# A nanobody against a SagB-type dehydrogenase

The target is a SagB-type dehydrogenase family enzyme from Actinomycetes.

Target sequence: MSRAKGTRIDLTSSLEDGAVARLVQRRRSIKSYRSVPVDVAQLTRLLSTTVGHGASRPYGSAHARYDIVVTVVAGAVDGLASGVYRYLPVEHALVSVESGDYRARLARATLDANWLAGCPVVLLLSADFGAANTAFVTQMSGRGERFCWFEAGLIAQNVYLWVTENALGTVFLGGIDSVQAQAVTQRLIPQGHTVLGLLPVGYPNDRSVSDTPGAQ

Starting nanobody, numbered sequentially along the chain: EVQLVESGGGLVQPGGSLRLSCAASGFTSSSFSSIHWVRRAPGKGEELVARIIPAFGTTYYADSVKGRFTISADISKNTAYLQMNSLRVEDTAVYYCARPPDNVIILGSGLNLLHWGQGTLVTVSS

This is the structural model for those sequences.
């Protein structure tokens, strides 16, 4: 393979000062939260902005399928009883799945995220890989599952940006591989779904420390 | 069995006030129980005007009515109210009292409601 080395083109560093650039530059992962509730109006705006509702959604989905289901584990949300809720984007509504505070049980099911028990709300992202793969079987085996992971990431980034704009915090947790974590999350999500990740949302405990790449 | 009956509509001049009532049978103190006021103006679709969750006292108002309308509930009488002040011509509509399915919490301006009353006409005209 005789390919000549390309000419180096140095890109001028230019700091964007638009809204998107400012949010992306401020975005950080928060693993320590204050014991302060969020309210149902904040939860409503979070879901509307990051997941969307009705026919129009704020992230891309192959063939407009939108396979990700969002489950809300509410522990300390003013105006909403503690419980596990399914978000229905078309209706812009929550449906009660379980009563009671599942945060401690969810936290114990993770490897090193005991602090989840103190977060006011946790979002679970899940998808039915079987249904997704069947929808794309004529293209390539496993393609639907791949798109589910892409969409989970798109939602997670929307959440990161929204909390940054609203003086809240989040982190996208994927470490739910243990048998115990699977057993707990399976009872909270729709039958046949796989959990793709968790997004706690709450007030950061300390904002004086810079979120430096590689620092934590 | 949920039944909803609205009353209090009528003709009023701009700047005036009306109070709508929604008598609800089957009204519960459940945290998911809510009462919604929805309006349909001539030539327009349905608009959620206000919502209350009586158990928490939590309310929602459309931007078009904030500061002018107040929703309230009297659980002992199984009745919800919509106090409409500073009425404008564009508030002219049929106003409906409605509820979602059990165990459903409508967020924001959602309109997936199951039980509807017959409606009461509000006309704002000089």
């Amino acid at each position: 393979m005789s390919r000549a080395k390309g000419t180096r083109i140095d890109l001028t560093s230019s700091l964007e000062d638009g809204a998107v650039a400012r949010l992306v530059q401020r975005r950080r992962s928060i693993k320590s939260y204050r014991s302060v509730p969020v309210d149902v109006a904040q939860l409503t705006r979070l879901l509307s902005t990051t997941v969307g509702h009705g026919a129009s959604r704020p992230y891309g989905s192959a063939h407009a399928r939108y396979d990700i289901v969002v489950t809300v584990v509410a522990g300390a949300v003013d105006g909403l009883a503690s419980g596990v809720y399914r978000y229905l984007p078309v209706e812009h509504a929550l449906v009660s799945v379980e009563s009671g505070d599942y945060r401690a049980r969810l936290a114990r099911a993770t490897l090193d995220a005991n602090w989840l028990a103190g977060c006011p709300v946790v979002l679970l992202l899940s998808a039915d890989f079987g249904a997704a793969n069947t929808a794309f079987v004529t293209q390539m085996s496993g393609r639907g599952e791949r798109f589910c992971w892409f969409e989970a990431g798109l939602i997670a980034q929307n959440v990161y940006l929204w909390v940054t704009e609203n003086a809240l915090g989040t982190v996208f947790l994927g470490g739910i591989d243990s048998v115990q974590a699977q057993a707990v999350t399976q009872r909270l999500i729709p039958q046949g779904h796989t959990v793709l990740g968790l997004l706690p949302v709450g007030y950061p405990n300390d904002r004086s420390v810079s979120d430096t790449p590689g620092a934590q | 069995e949920v039944q909803l009956v609205e009353s209090g509509g009528g003709l009023v001049q701009p700047g005036g006030s009306l109070r709508l009532s929604c008598a609800a049978s089957g009204f519960t103190s459940s945290s998911f129980s809510s009462i919604h006021w929805v309006r349909r103006a001539p030539g327009k679709g349905e608009e959620l005007v206000a919502r209350i969750i009586p158990a928490f006292g939590t309310t929602y108002y459309a931007d078009s009515v904030k500061g002018r309308f107040t929703i309230s509930a009297d659980i002992s009488k199984n009745t919800a109210y919509l106090q409409m002040n500073s009425l404008r011509v564009e508030d002219t509509a049929v106003y409906y009292c409605a509820r979602p399915p059990d165990n459903v919490i409508i967020l924001g301006s959602g309109l997936n409601l199951l039980h509807w009353g017959q409606g009461t006409l509000v006309t704002v005209s000089s």

Every structure and outcome here comes from computational prediction, and none from an assay.

## 1. Val104 and Leu107

The binder's CDR3 loop receives threonine in place of Val104 and isoleucine in place of Leu107. Neither original residue has assignable contacts, because the starting design cannot be placed reliably on the target. The predicted interface is less stable, and its geometry stays uncertain. The starting sequence remains the working design.

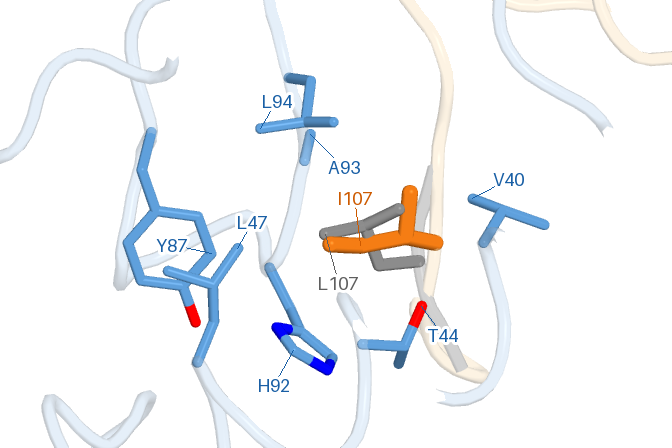
Isoleucine (new, orange) in place of Leu107 (old, gray), with target residues in blue, including Tyr87, His92 and Leu94. Only one of the repeated predictions is pictured each time, with dashes for its possible hydrogen bonds; only those that persist from model to model count as bonds in the text.

## 2. Ser31 and Gly110

Isoleucine in place of Ser31 in CDR1 and leucine in place of Gly110 in CDR3 add hydrophobic bulk where contacts are unknown. The pair is predicted to reduce affinity and is dropped. No dependable structure emerges to explain why.

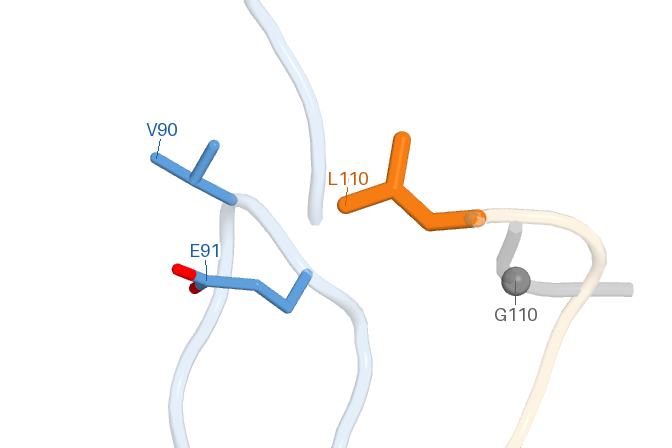
Leucine in place of Gly110, with target Val90 and Glu91.

## 3. Leu107 and Asn112

Serine in place of Leu107 and lysine in place of Asn112 make CDR3 more polar. We would expect weaker binding than the working design's. Lost hydrophobic surface or added charge could be responsible, but the complex remains unresolved.

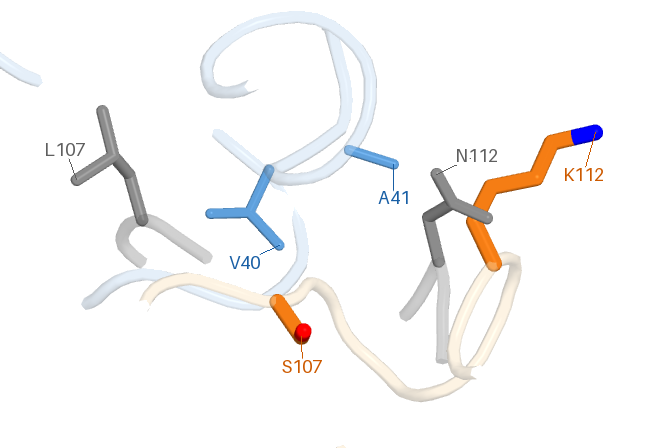
Serine and lysine in place of Leu107 and Asn112, with target Val40 and Ala41 and the old binder overlaid on the new pose.

## 4. Ile105 and Leu107

This variant has valine in place of Ile105 and tryptophan in place of Leu107, shrinking one hydrophobic side chain and enlarging another. The modelled interface is less stable. With the binder's placement still doubtful, neither substitution can be singled out.

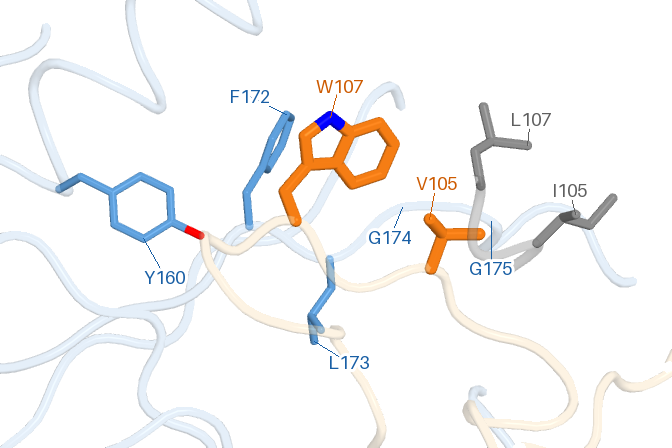
Valine and tryptophan in place of Ile105 and Leu107, with target Tyr160, Phe172 and Leu173 and the old binder overlaid.

## 5. Ile105

Asparagine in place of Ile105 exchanges a hydrocarbon for an amide of similar size. The change is computed to reduce affinity. Because it comes alone, it suggests a preference for a nonpolar residue here, although no reliable contacts support that inference.

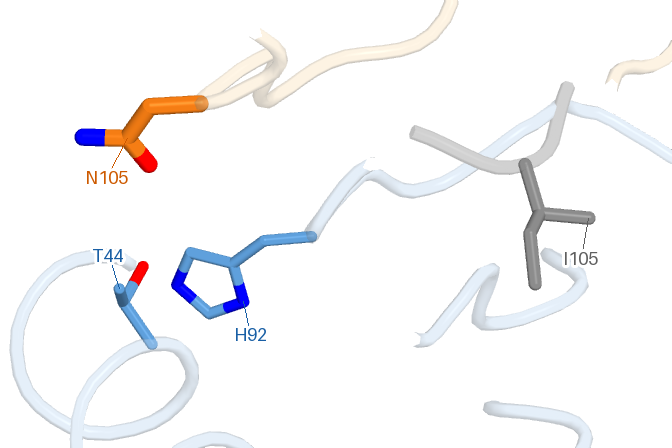
Asparagine in place of Ile105, with target Thr44 and His92 and the old binder overlaid.

## 6. Phe32 and Leu107

Methionine in place of Phe32 removes an aromatic ring from CDR1, while tyrosine in place of Leu107 adds one to CDR3. Expected binding is weaker than the working design's. The model is too uncertain to supply a reason.

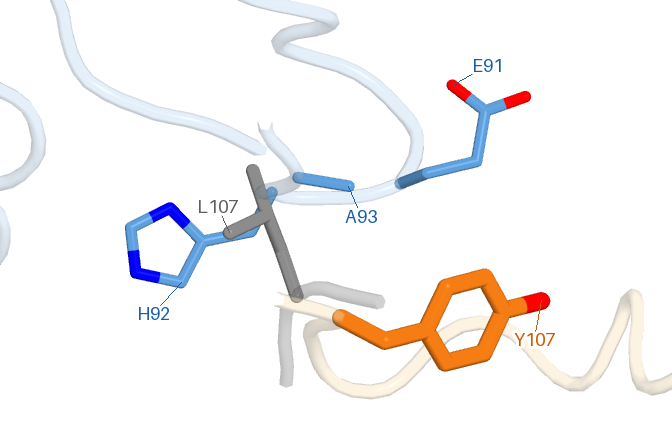
Tyrosine in place of Leu107, with target Glu91, His92 and Ala93 and the old binder overlaid.

## 7. Leu107

Valine in place of Leu107 keeps the position aliphatic but shortens it. The interface is predicted to be less stable, again without a settled orientation. Hydrophobicity alone seems insufficient, and leucine's reach or branching pattern may matter.

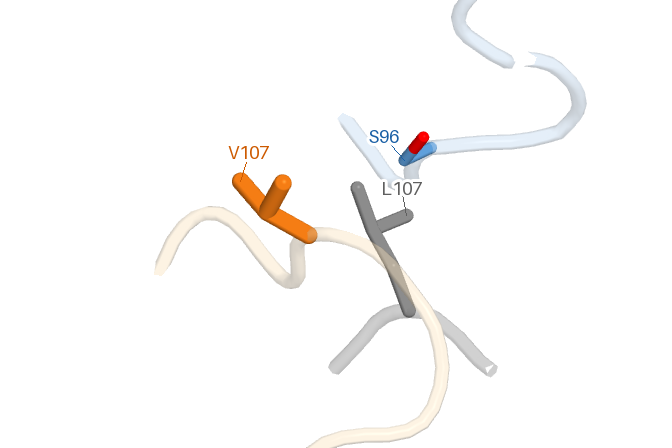
Valine in place of Leu107, with target Ser96 and the old binder overlaid.

## 8. Thr58 and Gly108

The binder takes methionine in place of Thr58 in CDR2 and alanine in place of Gly108 in CDR3. Together they lower predicted affinity. Both residues grow, but there are no trustworthy contacts to connect size with the loss.

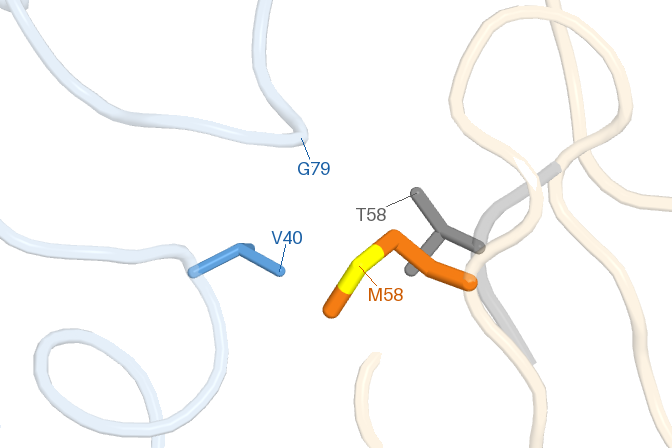
Methionine in place of Thr58, with target Val40 and Gly79.

## 9. Gly108 and Asn112

Leucine in place of Gly108 accompanies lysine in place of Asn112. We would expect this variant to bind more weakly than the working design. Its placement is unclear, so a cost from losing glycine's flexibility is only a possibility.

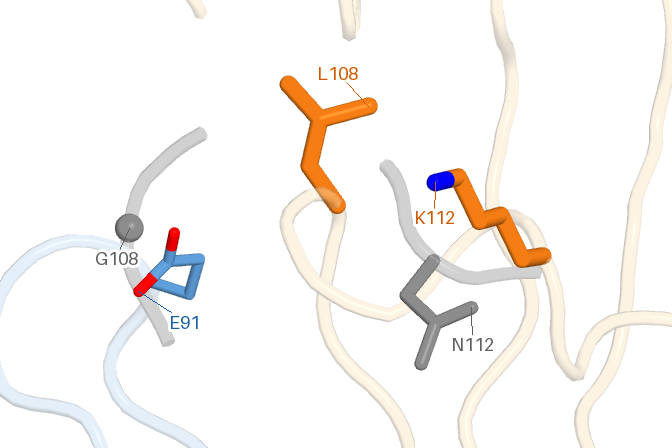
Leucine and lysine in place of Gly108 and Asn112, with target Glu91 and the old binder overlaid.

## 10. Ile105 and Gly108

Glutamine in place of Ile105 and lysine in place of Gly108 put two long, polar side chains in CDR3. The computed interface is less stable and remains poorly defined. This fits the earlier losses involving each position without separating their effects.

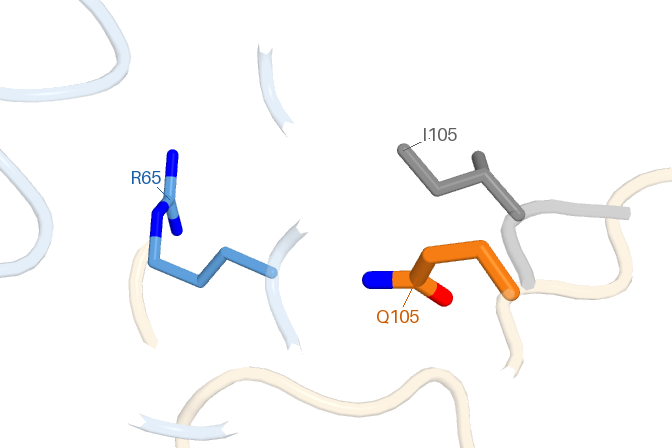
Glutamine in place of Ile105, with target Arg65 and the old binder overlaid.

## 11. Leu113

The working design, still the starting sequence, receives phenylalanine in place of Leu113, a CDR3 residue with no established partners. The substitution is predicted to enhance affinity and is carried forward.

The binder now adopts a well-defined position, with Phe113 resting against target Leu88 and Glu91. The broad ring plausibly covers the leucine and the nonpolar stem of the glutamate better than its predecessor could, helping to anchor the loop.

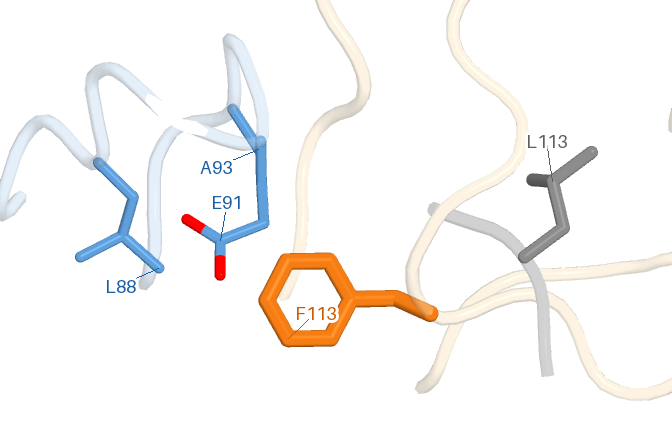
Phenylalanine in place of Leu113, with target Leu88, Glu91 and Ala93.

## 12. Val104 and Asn112

This variant has isoleucine in place of Val104, which only grazes target Ala93, Leu94 and Val95, and alanine in place of Asn112, which lies against target Glu91. Expected binding is stronger, and both substitutions join the working design.

Ile104 packs against target Val95, while Ala112 keeps the Glu91 contact. Elsewhere, binder Ile105 gains contact with target Tyr85, and binder Phe32 leaves target Gly79. Isoleucine's extra carbon may fill a gap, though alanine could share the credit.

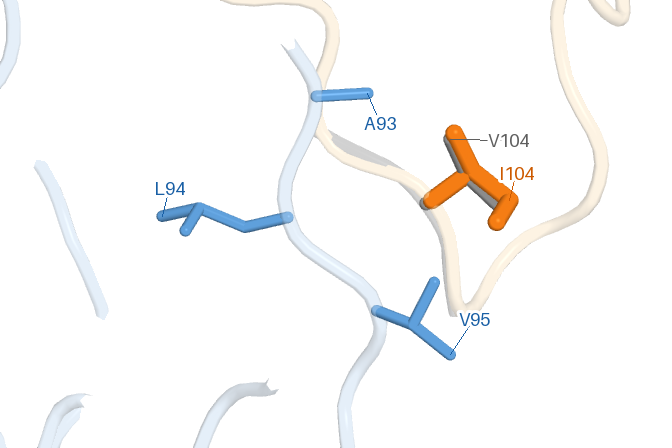
Isoleucine in place of Val104, with target Ala93, Leu94 and Val95.

## 13. Phe56 and Ile104

Tyrosine in place of Phe56 in CDR2 is paired with valine in place of Ile104. The outgoing residues contact target Gly79 and Val95, respectively. The predicted interface is less stable, so the working design stands.

Tyr56 spans target Gly79, Leu80 and Ala81 and hydrogen-bonds to the Ala81 backbone, but Val104 again merely brushes target residues 93 to 95. Looser packing at 104 may outweigh the new bond, or the hydroxyl may not repay the cost of shedding water.

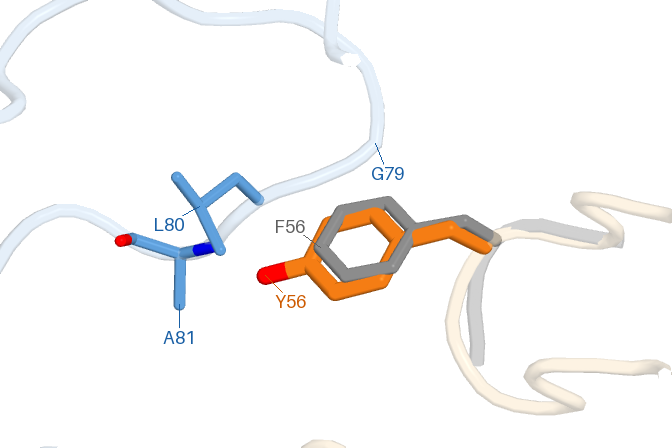
Tyrosine in place of Phe56, with target Gly79, Leu80 and Ala81.

## 14. Leu107 and Phe113

The substitutions are phenylalanine in place of Leu107 and lysine in place of Phe113. Leu107 nestles among target Tyr87, His92, Ala93 and Leu94, sharing a backbone hydrogen bond with His92, while Phe113 covers target Leu88 and Glu91. Predicted affinity falls sharply, and the variant is discarded.

The binder no longer has a reliable placement. Removing the ring that first settled the complex is a likely cause, and the prospect of pairing lysine with target Glu91 does not rescue it. Crowding at position 107 may also contribute.

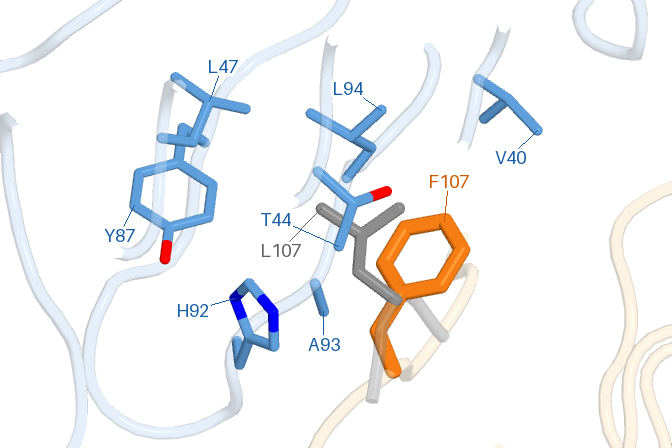
Phenylalanine in place of Leu107, with target Tyr87, His92, Ala93 and Leu94.

## 15. Ile53 and Gly110

Arginine in place of Ile53 in CDR2 and serine in place of Gly110 alter two positions with no persistent target contact. We would expect stronger binding than the working design's, and both are kept.

Ser110 hydrogen-bonds to the backbone of target Glu91, whereas Arg53 only skims target Gly79. Binder Phe113 extends its packing to target Ala93, and binder Phe32 loses contact with target Ala81. The hydrogen bond is the most evident explanation, but neither substitution is tested alone.

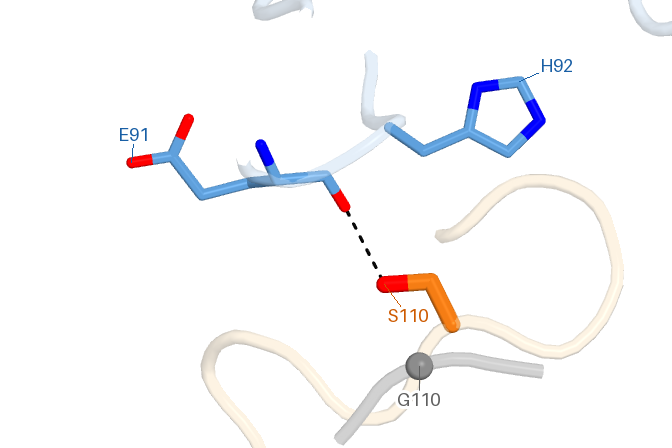
Serine in place of Gly110, with target Glu91 and His92.

## What the target wants from a binder

Variant 15 is the best overall and is predicted to bind far better than the start. It carries Arg53, Ile104, Ser110, Ala112 and Phe113.

Final sequence: EVQLVESGGGLVQPGGSLRLSCAASGFTSSSFSSIHWVRRAPGKGEELVARIRPAFGTTYYADSVKGRFTISADISKNTAYLQMNSLRVEDTAVYYCARPPDNIIILGSSLAFLHWGQGTLVTVSS

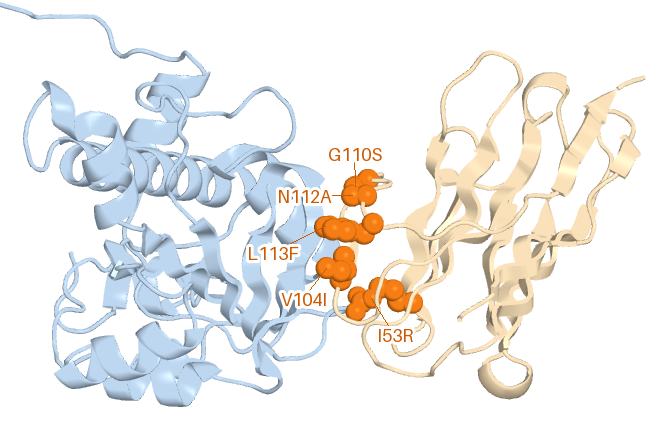
The final complex, with the target pale blue, the binder pale orange and the substituted side chains as orange spheres.

The predictions favor a CDR3 that runs along the target strand from His92 to Ser96. Binder Asn103, Ile105 and Leu107 make backbone-to-backbone hydrogen bonds with target Ser96, Leu94 and His92, respectively. Aliphatic side chains complete the fit: Ile104 meets target Val95, Ile105 meets Leu80 and Leu94, and Leu107 meets Tyr87 and the strand itself.

Around target Glu91, the favored arrangement is an aromatic ring at binder position 113, the only gain traced to a single substitution, with alanine at 112 and a small hydrogen-bonding serine at 110. Two more binder rings flank the site, Phe32 against target Tyr85 and Ser96, and Phe56 against the target loop from Gly79 to Ala81.

The predictions disfavor polar asparagine at binder position 105 and shorter valine at 107. On the weaker evidence of paired substitutions, they also argue against other replacements for Leu107, a side chain at 108, a residue smaller than isoleucine at 104 and, especially, lysine at 113 combined with phenylalanine at 107.